# Designing an antibody Fv against a resolvase HTH domain-containing protein

Target, a resolvase HTH domain-containing protein from the Terrabacteria group: MARKVESRYILFTGENHEIVKFDFTQRQIETFITLWNQGYPINKIADRLNTSKVSVALIAMDLKMAGRIGPRVGGLLGKKKVIS

Starting Fv, numbered sequentially along each chain: VH: DVQLQESGPSLVKPSQTLSLTCSVTGDSITNAYWSWIRKFPGNRLEYMGYVDTAGSAYYNPSLKSRISITRDTSKNQYYLDLNSVTTEDTATYYCANNQLDYWGQGTLVTVSA VL: DIVLTQSPATLSVTPGNSVSLSCRASQSISDLLHWYQQKSHESPRLLIKFAKELESGIPSRFSGSGSGTDFTLSINSVETEDFGMYFCQQVSASLVTFGGGTKLEIK

Predicted structure:
């Protein structure tokens, strides 16, 4: 009895997907690490690096897997801003 | 509303280990990264390192062979140990969160025979 | 390491006048620079983040400008409580570094 093979969704191949960067300067990576460790959300980090939030999320995934960044409260969103 | 306070000896002899405690109130130390900074005579500031939310540490490469930053989550405290001190380690030591917007009061540690 | 050079080392000013403090980076750090004030017997106080963003609770007479390698902290109409040390700090590299400081003193 043949199994039905489900079609596979392949990430980052859609016609309307934004361009995802996979290469960054050493300085950009150092800046990411510093701001990650200070608890900044990825939208702030993306603004400082003049790149997209998607690209910053990929940096976070890669560096976490490589052991170059540790966990933090809030993950990609970073620490909650104190509102007073 | 986060408050940090350094404590420890104010005088340490050369070759000994400088050991300081930072007591944190107003937040759990598991909720942020926590750092140590020192200010030398002459007003030069040096970032020493941090401990992360999992208890792992990063160290300034210039200190890496001599420094240890640890924590005790049950006491809500984190610690600085600096081994083999010389008179060049005389400084005011500050604890701070890693964004450096909350600082302790600072404690002067003098290294002298 | 990124070296931050602050000038002048000491700046004398009469209250009411305006001043500018300089911080120069050894390599481009875009806008990734913060400014701190430290008064005698106090801990450093964050004034400005990312070259230009005034921290909450800091008087509007403080402002920052610059990008790349040259940065300026400006104090419009200096008040007596503004005297003390001013430090810049970069967050571009993984090792955070500070400038050597500028002492703002009464003329």
């Amino acid at each position: 009895m043949a199994r039905k093979v489900e079609s596979r969704y392949i990430l980052f191949t859609g016609e309307n997907h934004e361009i995802v960067k996979f290469d960054f300067t050493q300085r950009q990576i150092e800046t990411f690490i510093t701001l990650w460790n200070q608890g900044y959300p990825i939208n702030k980090i993306a603004d400082r690096l003049n790149t997209s939030k998607v690209s910053v999320a990929l940096i976070a995934m890669d560096l976490k897997m490589a052991g170059r960044i540790g966990p933090r409260v809030g993950g990609l969103l970073g620490k909650k801003k104190v509102i007073s | 509303d986060v408050q940090l306070q350094e404590s420890g000896p104010s005088l340490v002899k050369p070759s000994q280990t400088l050991s300081l405690t930072c007591s944190v109130t107003g937040d759990s130390i598991t909720n942020a990264y926590w750092s140590w900074i020192r200010k030398f005579p002459g007003n030069r500031l040096e970032y020493m390192g941090y401990v992360d939310t999992a208890g792992s540490a990063y160290y300034n490469p210039s200190l890496k062979s001599r420094i240890s930053i640890t924590r005790d989550t049950s006491k809500n405290q984190y610690y600085l140990d600096l081994n083999s001190v010389t008179t060049e380690d005389t400084a005011t030591y500050y604890c701070a969160n890693n964004q450096l917007d909350y600082w302790g009061q600072g404690t002067l540690v003098t290294v002298s025979a | 390491d990124i070296v931050l050079t602050q000038s002048p080392a000491t700046l004398s000013v009469t209250p009411g006048n305006s001043v500018s403090l300089s911080c120069r980076a050894s390599q481009s750090i875009s806008d990734l620079l913060h400014w701190y004030q430290q008064k005698s017997h106090e801990s450093p106080r964050l004034l400005i983040k990312f070259a230009k963003e005034l921290e909450s609770g800091i008087p509007s007479r403080f402002s920052g400008s610059g990008s790349g390698t040259d940065f300026t902290l400006s104090i419009n109409s200096v008040e007596t409580e503004d005297f003390g040390m001013y430090f810049c700090q970069q967050v571009s590299a993984s090792l955070v570094t500070f400038g050597g400081g500028t002492k703002l003193e009464i003329k």

All structures and binding effects here are model predictions, with nothing measured in a laboratory.

## Heavy-chain Asp52→Gln + light-chain Lys49→Phe

What happens if two charged residues, one in CDR-H2 and one in the light-chain framework, become neutral?

Result: Predicted affinity rises. Heavy-chain Asp52 only grazes target Gly70 and Pro71, whereas the longer glutamine, a hydrogen-bond donor, bonds to the Gly70 backbone. Light-chain position 49 brushes target Tyr40 either way.

The pose also shifts. Light-chain His34 gains hydrogen bonds to target Gln38 and Tyr40, and light-chain Glu55 a salt bridge to target Lys80, while CDR-H3 loses its hydrogen bonds to Gln38. Neither mutation can be credited alone, and both enter the working design.

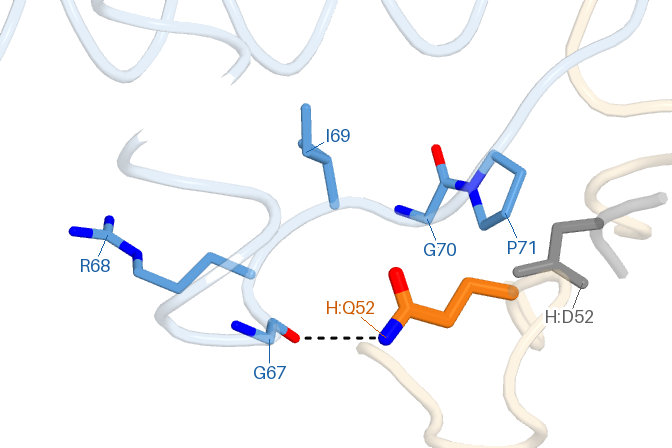
Heavy-chain Asp52→Gln beside target Gly70 and Pro71, with the old side chain gray, the new one orange and target residues blue. Dashes in these pictures mark polar contacts in a single prediction; the discussion ignores those that don't recur across predictions.

## Heavy-chain Asn98→Leu + Gln99→Tyr

How does CDR-H3 fare with more hydrophobic side chains?

Result: The variant is predicted to bind far worse. Heavy-chain Asn98 skims target Asn37 and Gln38, and heavy-chain Gln99 rests against Gln38. This polar patch may disfavor the replacements, but the model finds no reliable pose to show it.

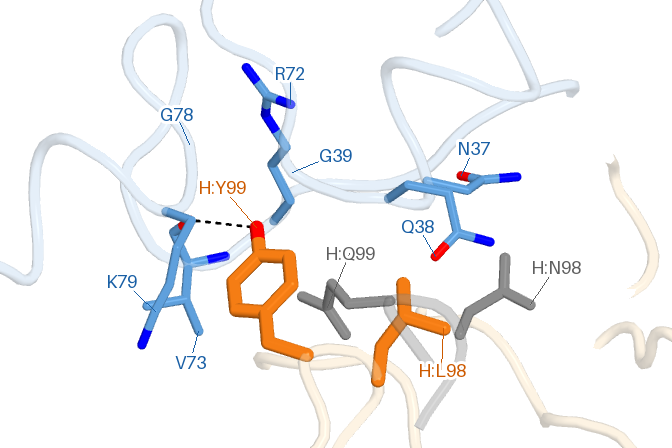
Heavy-chain Asn98→Leu + Gln99→Tyr near target Asn37, Gln38 and Lys79.

## Heavy-chain Thr53→Trp + light-chain Phe50→Ser

What if CDR-H2 gains an aromatic side chain and CDR-L2 gives one up?

Result: Predicted affinity falls sharply. Heavy-chain Thr53 touches target Pro71 and hydrogen-bonds to its backbone, while light-chain Phe50 lies against target Leu35, Tyr40 and Arg48. The new pose is uncertain, but tryptophan could crowd the first site and serine leave the second uncovered.

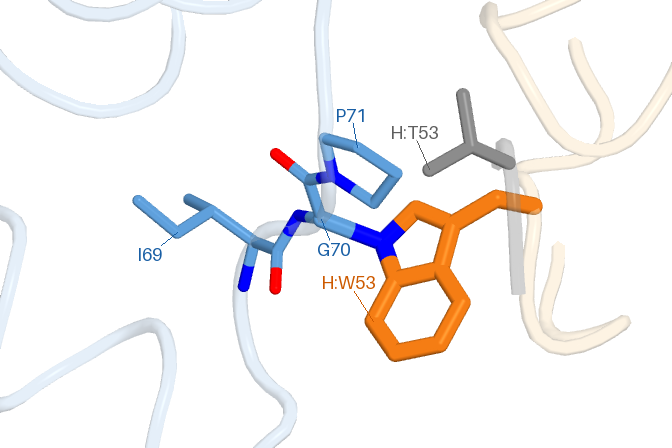
Heavy-chain Thr53→Trp beside target Ile69, Gly70 and Pro71.

## Heavy-chain Tyr50→Lys

What does a flexible, positive side chain do at this CDR-H2 position?

Result: It is predicted to be very damaging. Tyrosine hydrogen-bonds to target Asn37, and lysine leaves no dependable pose. This single mutation shows that the position matters, perhaps because the rigid ring holds its hydroxyl in place.

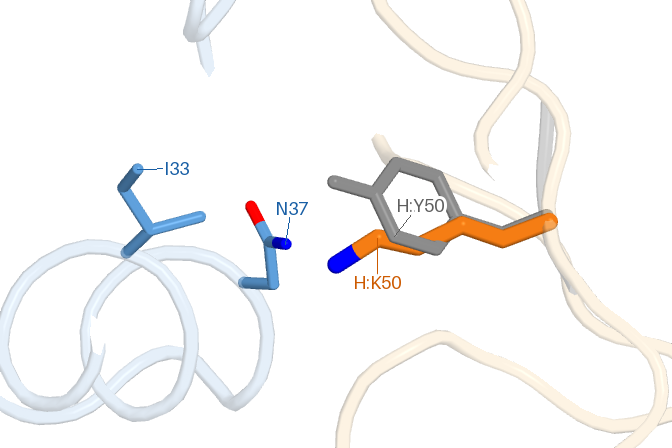
Heavy-chain Tyr50→Lys overlaid on the working design's pose, near target Ile33 and Asn37.

## Light-chain Leu32→Pro + Ser92→Met

What follows from proline in CDR-L1 and methionine in CDR-L3?

Result: The pair is predicted to impair binding severely. Leu32 sits against target Thr31 and Arg48. Light-chain Ser92 hydrogen-bonds to target Arg27 through its side chain and to Thr31 through its backbone. Proline may distort its loop and methionine lacks the hydroxyl, though their contacts remain unresolved.

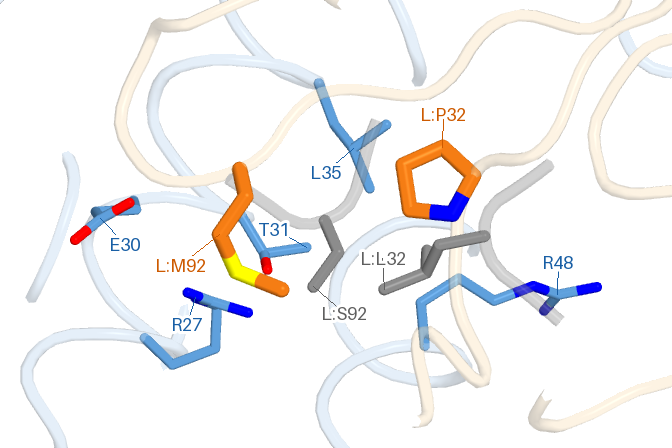
Light-chain Leu32→Pro + Ser92→Met overlaid on the working design's pose, near target Arg27, Thr31 and Arg48.

## Light-chain Phe49→Asn + Ser92→Asp

How about a polar framework residue together with an acid near target Arg27?

Result: This variant is predicted to bind much worse and cannot be placed reliably. Aspartate might seem a natural partner for arginine, but it could disturb the backbone bonds that serine makes to target Thr31. Removing the ring beside target Tyr40 may also contribute.

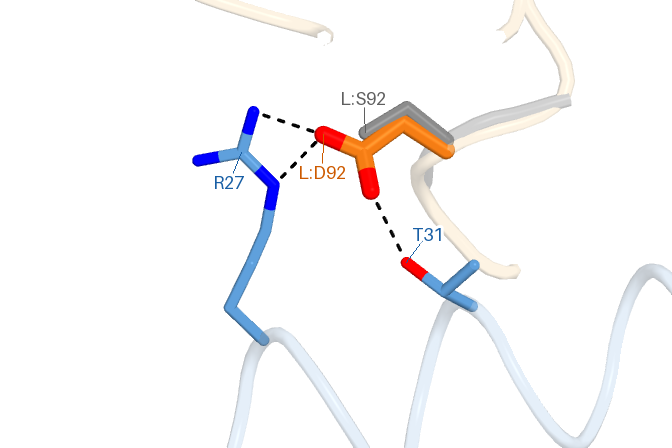
Light-chain Ser92→Asp beside target Arg27 and Thr31.

## Heavy-chain Thr53→Ser

What difference does one methyl group make in CDR-H2?

Result: Its removal is predicted to be harmless. Serine only brushes target Gly70 and Pro71, giving up threonine's packing and hydrogen bond with Pro71, so those contacts probably contribute little. The working design keeps threonine.

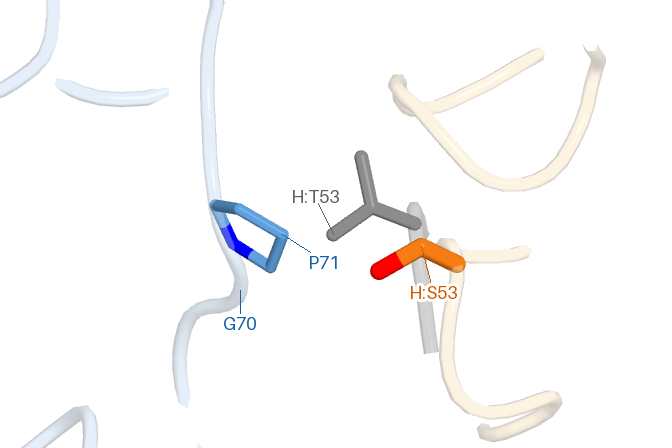
Heavy-chain Thr53→Ser beside target Gly70 and Pro71.

## Heavy-chain Tyr33→Phe + light-chain Phe50→Tyr

What if one ring sheds a hydroxyl and another acquires one?

Result: The exchange is predicted to be very harmful. In CDR-H1, Tyr33 contacts target Asn37 and Gly70, making a hydrogen bond to the Gly70 backbone that phenylalanine cannot. The added light-chain hydroxyl may fit poorly among target Leu35, Tyr40 and Arg48. With two mutations and no trustworthy pose, the cause stays open.

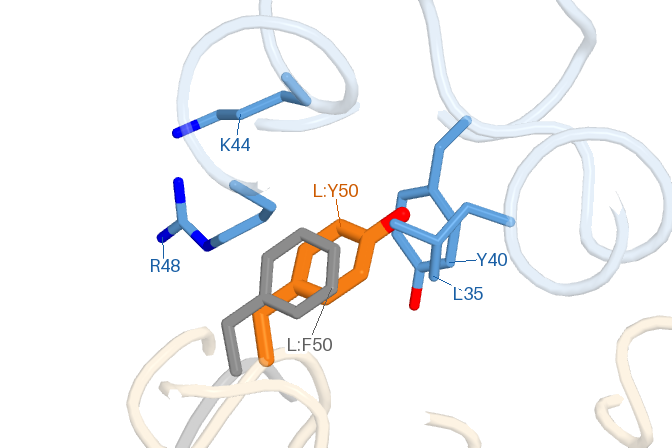
Light-chain Phe50→Tyr overlaid on the working design's pose, near target Leu35, Tyr40, Lys44 and Arg48.

## Light-chain Phe49→Ile + Phe50→Leu

Can branched hydrophobic side chains stand in for neighboring rings?

Result: Predicted affinity falls steeply, and no clear pose emerges. Phe49 only grazes target Tyr40, while Phe50 covers target Leu35, Tyr40 and Arg48. That surface may need a flat aromatic face as well as hydrophobicity.

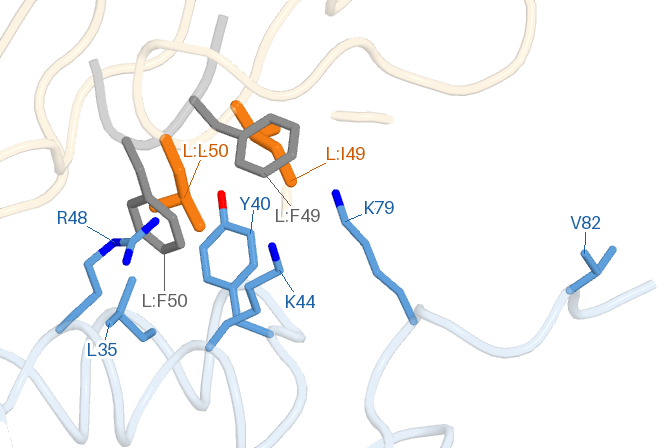
Light-chain Phe49→Ile + Phe50→Leu near target Leu35, Tyr40 and Arg48.

## Light-chain Phe49→Tyr

What does a hydroxyl on the framework ring do?

Result: It is predicted to be tolerated, with little change in binding. Tyrosine meets target Tyr40 more fully and reaches Val82, but light-chain Glu53 loses its salt bridge to target Lys44. These effects may cancel, and phenylalanine stays.

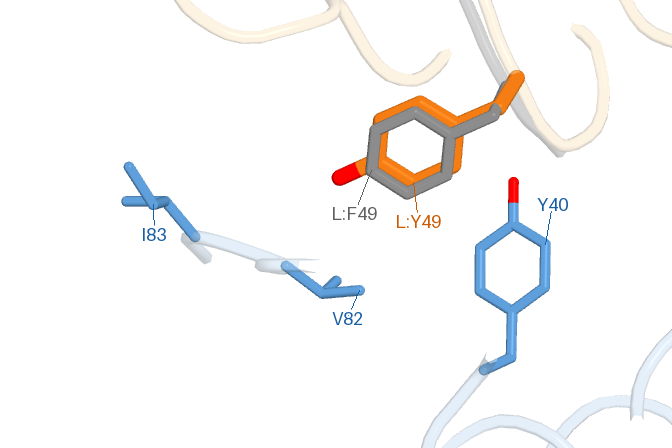
Light-chain Phe49→Tyr beside target Tyr40, Val82 and Ile83.

## Light-chain Phe50→Gln + Ser94→Tyr

How does an amide in CDR-L2 combine with a ring in CDR-L3?

Result: The combination is predicted to impair binding greatly, leaving the pose undetermined. Glutamine probably cannot reproduce phenylalanine's packing against target Leu35, Tyr40 and Arg48. Light-chain Ser94 touches target Glu30 and bonds to it through its own backbone, an arrangement tyrosine might disturb.

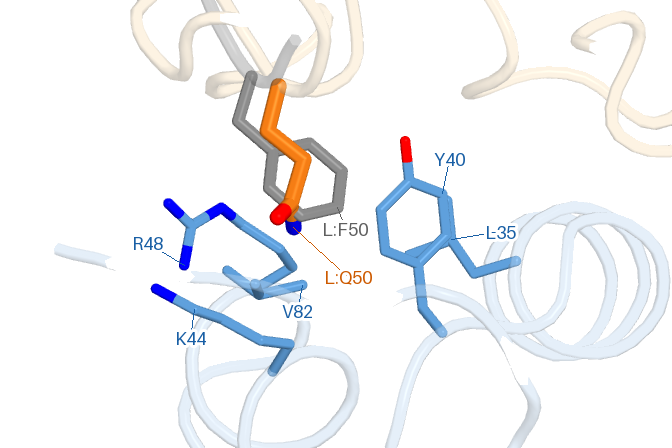
Light-chain Phe50→Gln overlaid on the working design's pose, near target Leu35, Tyr40 and Arg48.

## Light-chain Leu32→Arg + Phe50→Leu

What happens when two neighbors of target Arg48 change together?

Result: The variant is predicted to bind far worse. Both original side chains lie against Arg48. Repulsion from the new arginine and loss of the ring are plausible causes, though there is no credible pose to check.

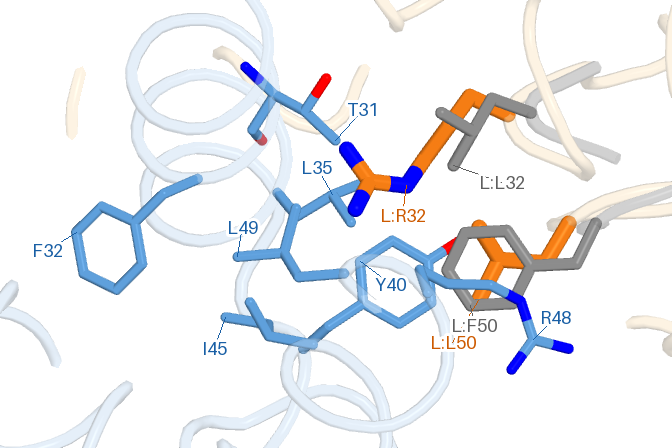
Light-chain Leu32→Arg + Phe50→Leu overlaid on the working design's pose, near target Thr31, Leu35, Tyr40 and Arg48.

## Light-chain Leu32→Gln + Ser92→Tyr

How do glutamine and tyrosine suit the area around target Thr31?

Result: They are predicted to be highly damaging, and their placement is unclear. Glutamine may weaken leucine's packing against target Thr31 and Arg48, while tyrosine may be too large to preserve serine's bonds to target Arg27 and Thr31.

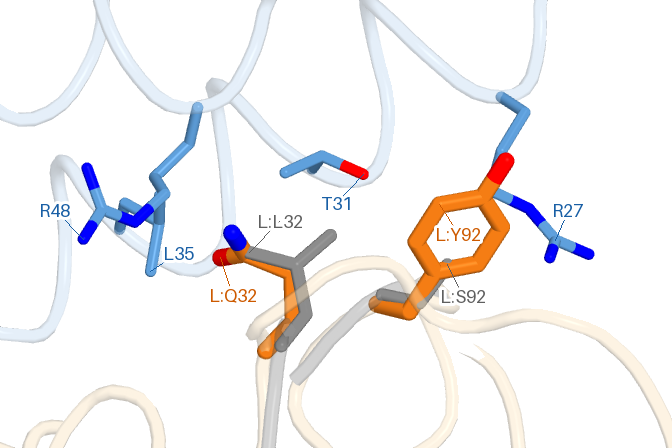
Light-chain Leu32→Gln + Ser92→Tyr overlaid on the working design's pose, near target Arg27, Thr31 and Arg48.

## Heavy-chain Gln52→Glu + Gln99→Glu

What if two amides become acids of similar shape?

Result: Predicted affinity holds about level. Glu52 loses the hydrogen bond to the target Gly70 backbone, consistent with having no side-chain donor, while position 99 still rests against target Gln38. Light-chain Gln27 gains a hydrogen bond to target Arg27, possibly offsetting losses that include the salt bridge to target Lys80. The working design is unchanged.

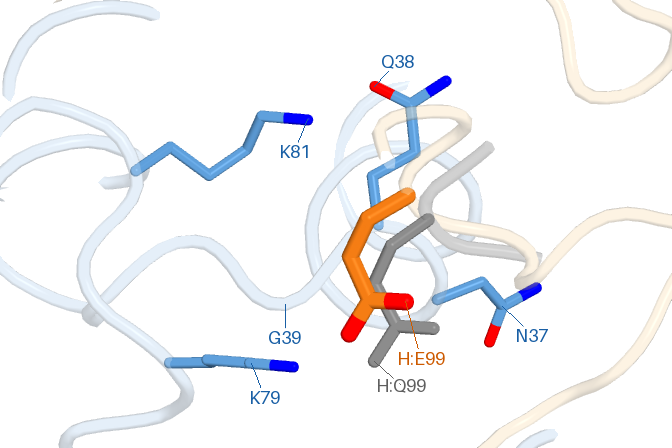
Heavy-chain Gln99→Glu near target Gln38, Lys79 and Lys81.

## Heavy-chain Thr53→Ile + light-chain Asp31→Ser

What comes of a nonpolar residue in CDR-H2 and one less charge in CDR-L1?

Result: Predicted affinity falls a long way, with no settled pose. Serine cannot retain aspartate's salt bridge to target Arg48, nor isoleucine threonine's hydrogen bond to target Pro71. That bond appears dispensable in Thr53→Ser, so the lost charge or isoleucine's bulk is the likelier cause.

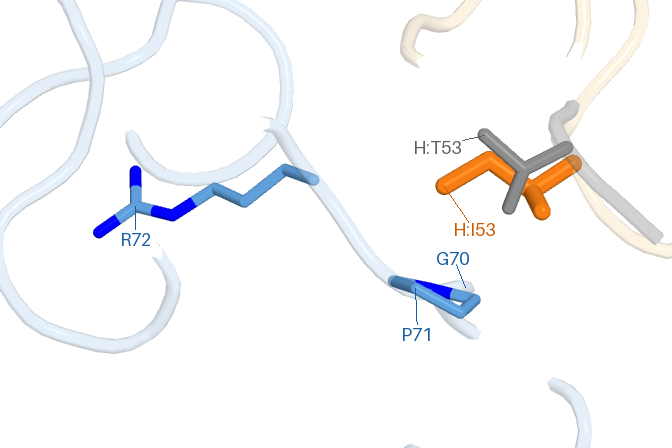
Heavy-chain Thr53→Ile overlaid on the working design's pose, near target Gly70, Pro71 and Arg72.

## Heavy-chain Tyr33→Asn + Gln99→Glu

How does a small amide in CDR-H1 combine with an acid in CDR-H3?

Result: The pair is predicted to improve binding. Asn33 hydrogen-bonds to target Asn37, replacing tyrosine's contacts with Asn37 and Gly70. Heavy-chain Glu99 still touches target Gln38 and now reaches Lys79 and Lys80, bonding to the latter through its own backbone. Light-chain Glu55 loses its salt bridge to that lysine.

The nearby positive charges may favor glutamate, but Gln99→Glu brings no gain when paired with Gln52→Glu, so it cannot take sole credit. Asn33 and Glu99 both join the working design.

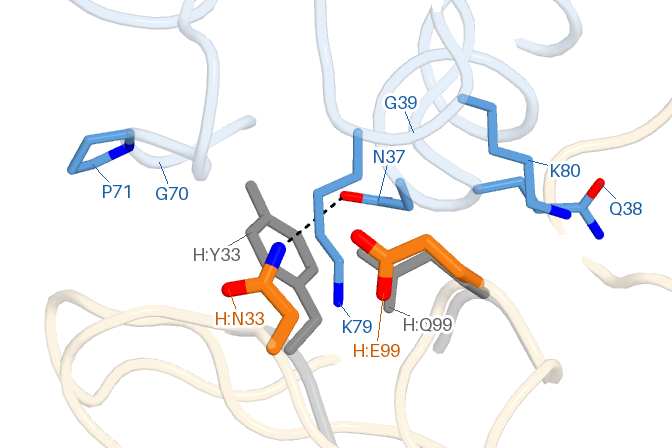
Heavy-chain Tyr33→Asn + Gln99→Glu near target Asn37, Gln38, Lys79 and Lys80.

## Light-chain Ser94→Leu

What does a larger, nonpolar side chain do here in CDR-L3?

Result: It is predicted to be advantageous. Leucine keeps serine's packing and backbone hydrogen bond with target Glu30 and also reaches target Ile33. This hydrophobic contact plausibly outweighs the hydrogen bonds lost from heavy-chain Asn33 and Thr53 to target Asn37 and Pro71. The mutation is kept.

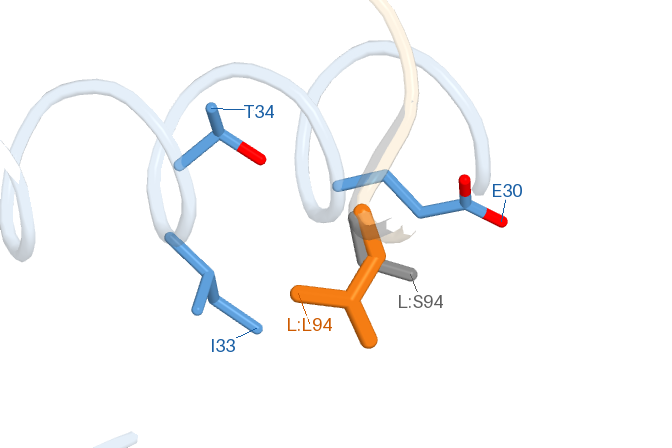
Light-chain Ser94→Leu beside target Glu30, Ile33 and Thr34.

## What does this target want from a binder?

The best design carries heavy-chain Tyr33→Asn + Asp52→Gln + Gln99→Glu and light-chain Lys49→Phe + Ser94→Leu. It is predicted to bind far better than the start, with moderate confidence in the modelled interface.

Final Fv: VH: DVQLQESGPSLVKPSQTLSLTCSVTGDSITNANWSWIRKFPGNRLEYMGYVQTAGSAYYNPSLKSRISITRDTSKNQYYLDLNSVTTEDTATYYCANNELDYWGQGTLVTVSA VL: DIVLTQSPATLSVTPGNSVSLSCRASQSISDLLHWYQQKSHESPRLLIFFAKELESGIPSRFSGSGSGTDFTLSINSVETEDFGMYFCQQVSALLVTFGGGTKLEIK

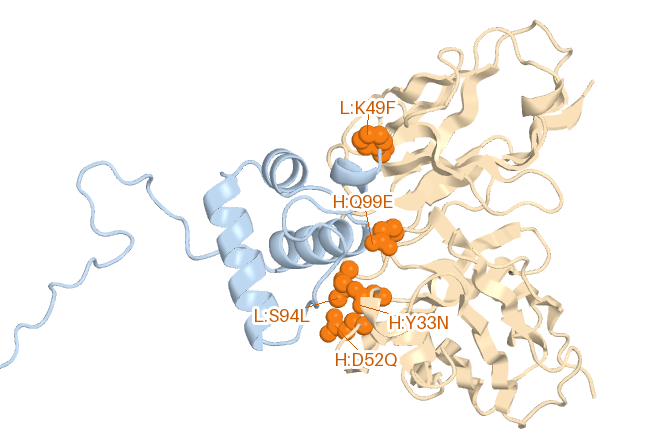
The final complex, with the target pale blue, the binder pale orange and side chains that differ from the start as orange spheres.

On the light chain, the predictions favor nonpolar packing along the target's helical surface: Phe50 against target Leu35, Tyr40, Lys44 and Arg48, Leu32 against target Thr31 and Arg48, and Leu94 against target Ile33. Small Ser92 supplies hydrogen bonds to target Arg27 and Thr31, while light-chain acids Asp31 and Glu53 pair with target Arg48 and Lys44.

On the heavy chain, they favor polar partners: Tyr50 for target Asn37, Gln52 for the target backbone at Gly67 and Gly70, and Glu99 near target Lys79, accompanied by heavy-chain Asn33. There is some latitude for serine at heavy-chain 53 and tyrosine at light-chain 49.

The predictions argue against lysine at heavy-chain 50 and the leucine and tyrosine pair at heavy-chain 98 and 99. They also favor leaving light-chain Asp31, Leu32, Phe50 and Ser92 alone, although the evidence at those four positions comes entirely from paired mutations.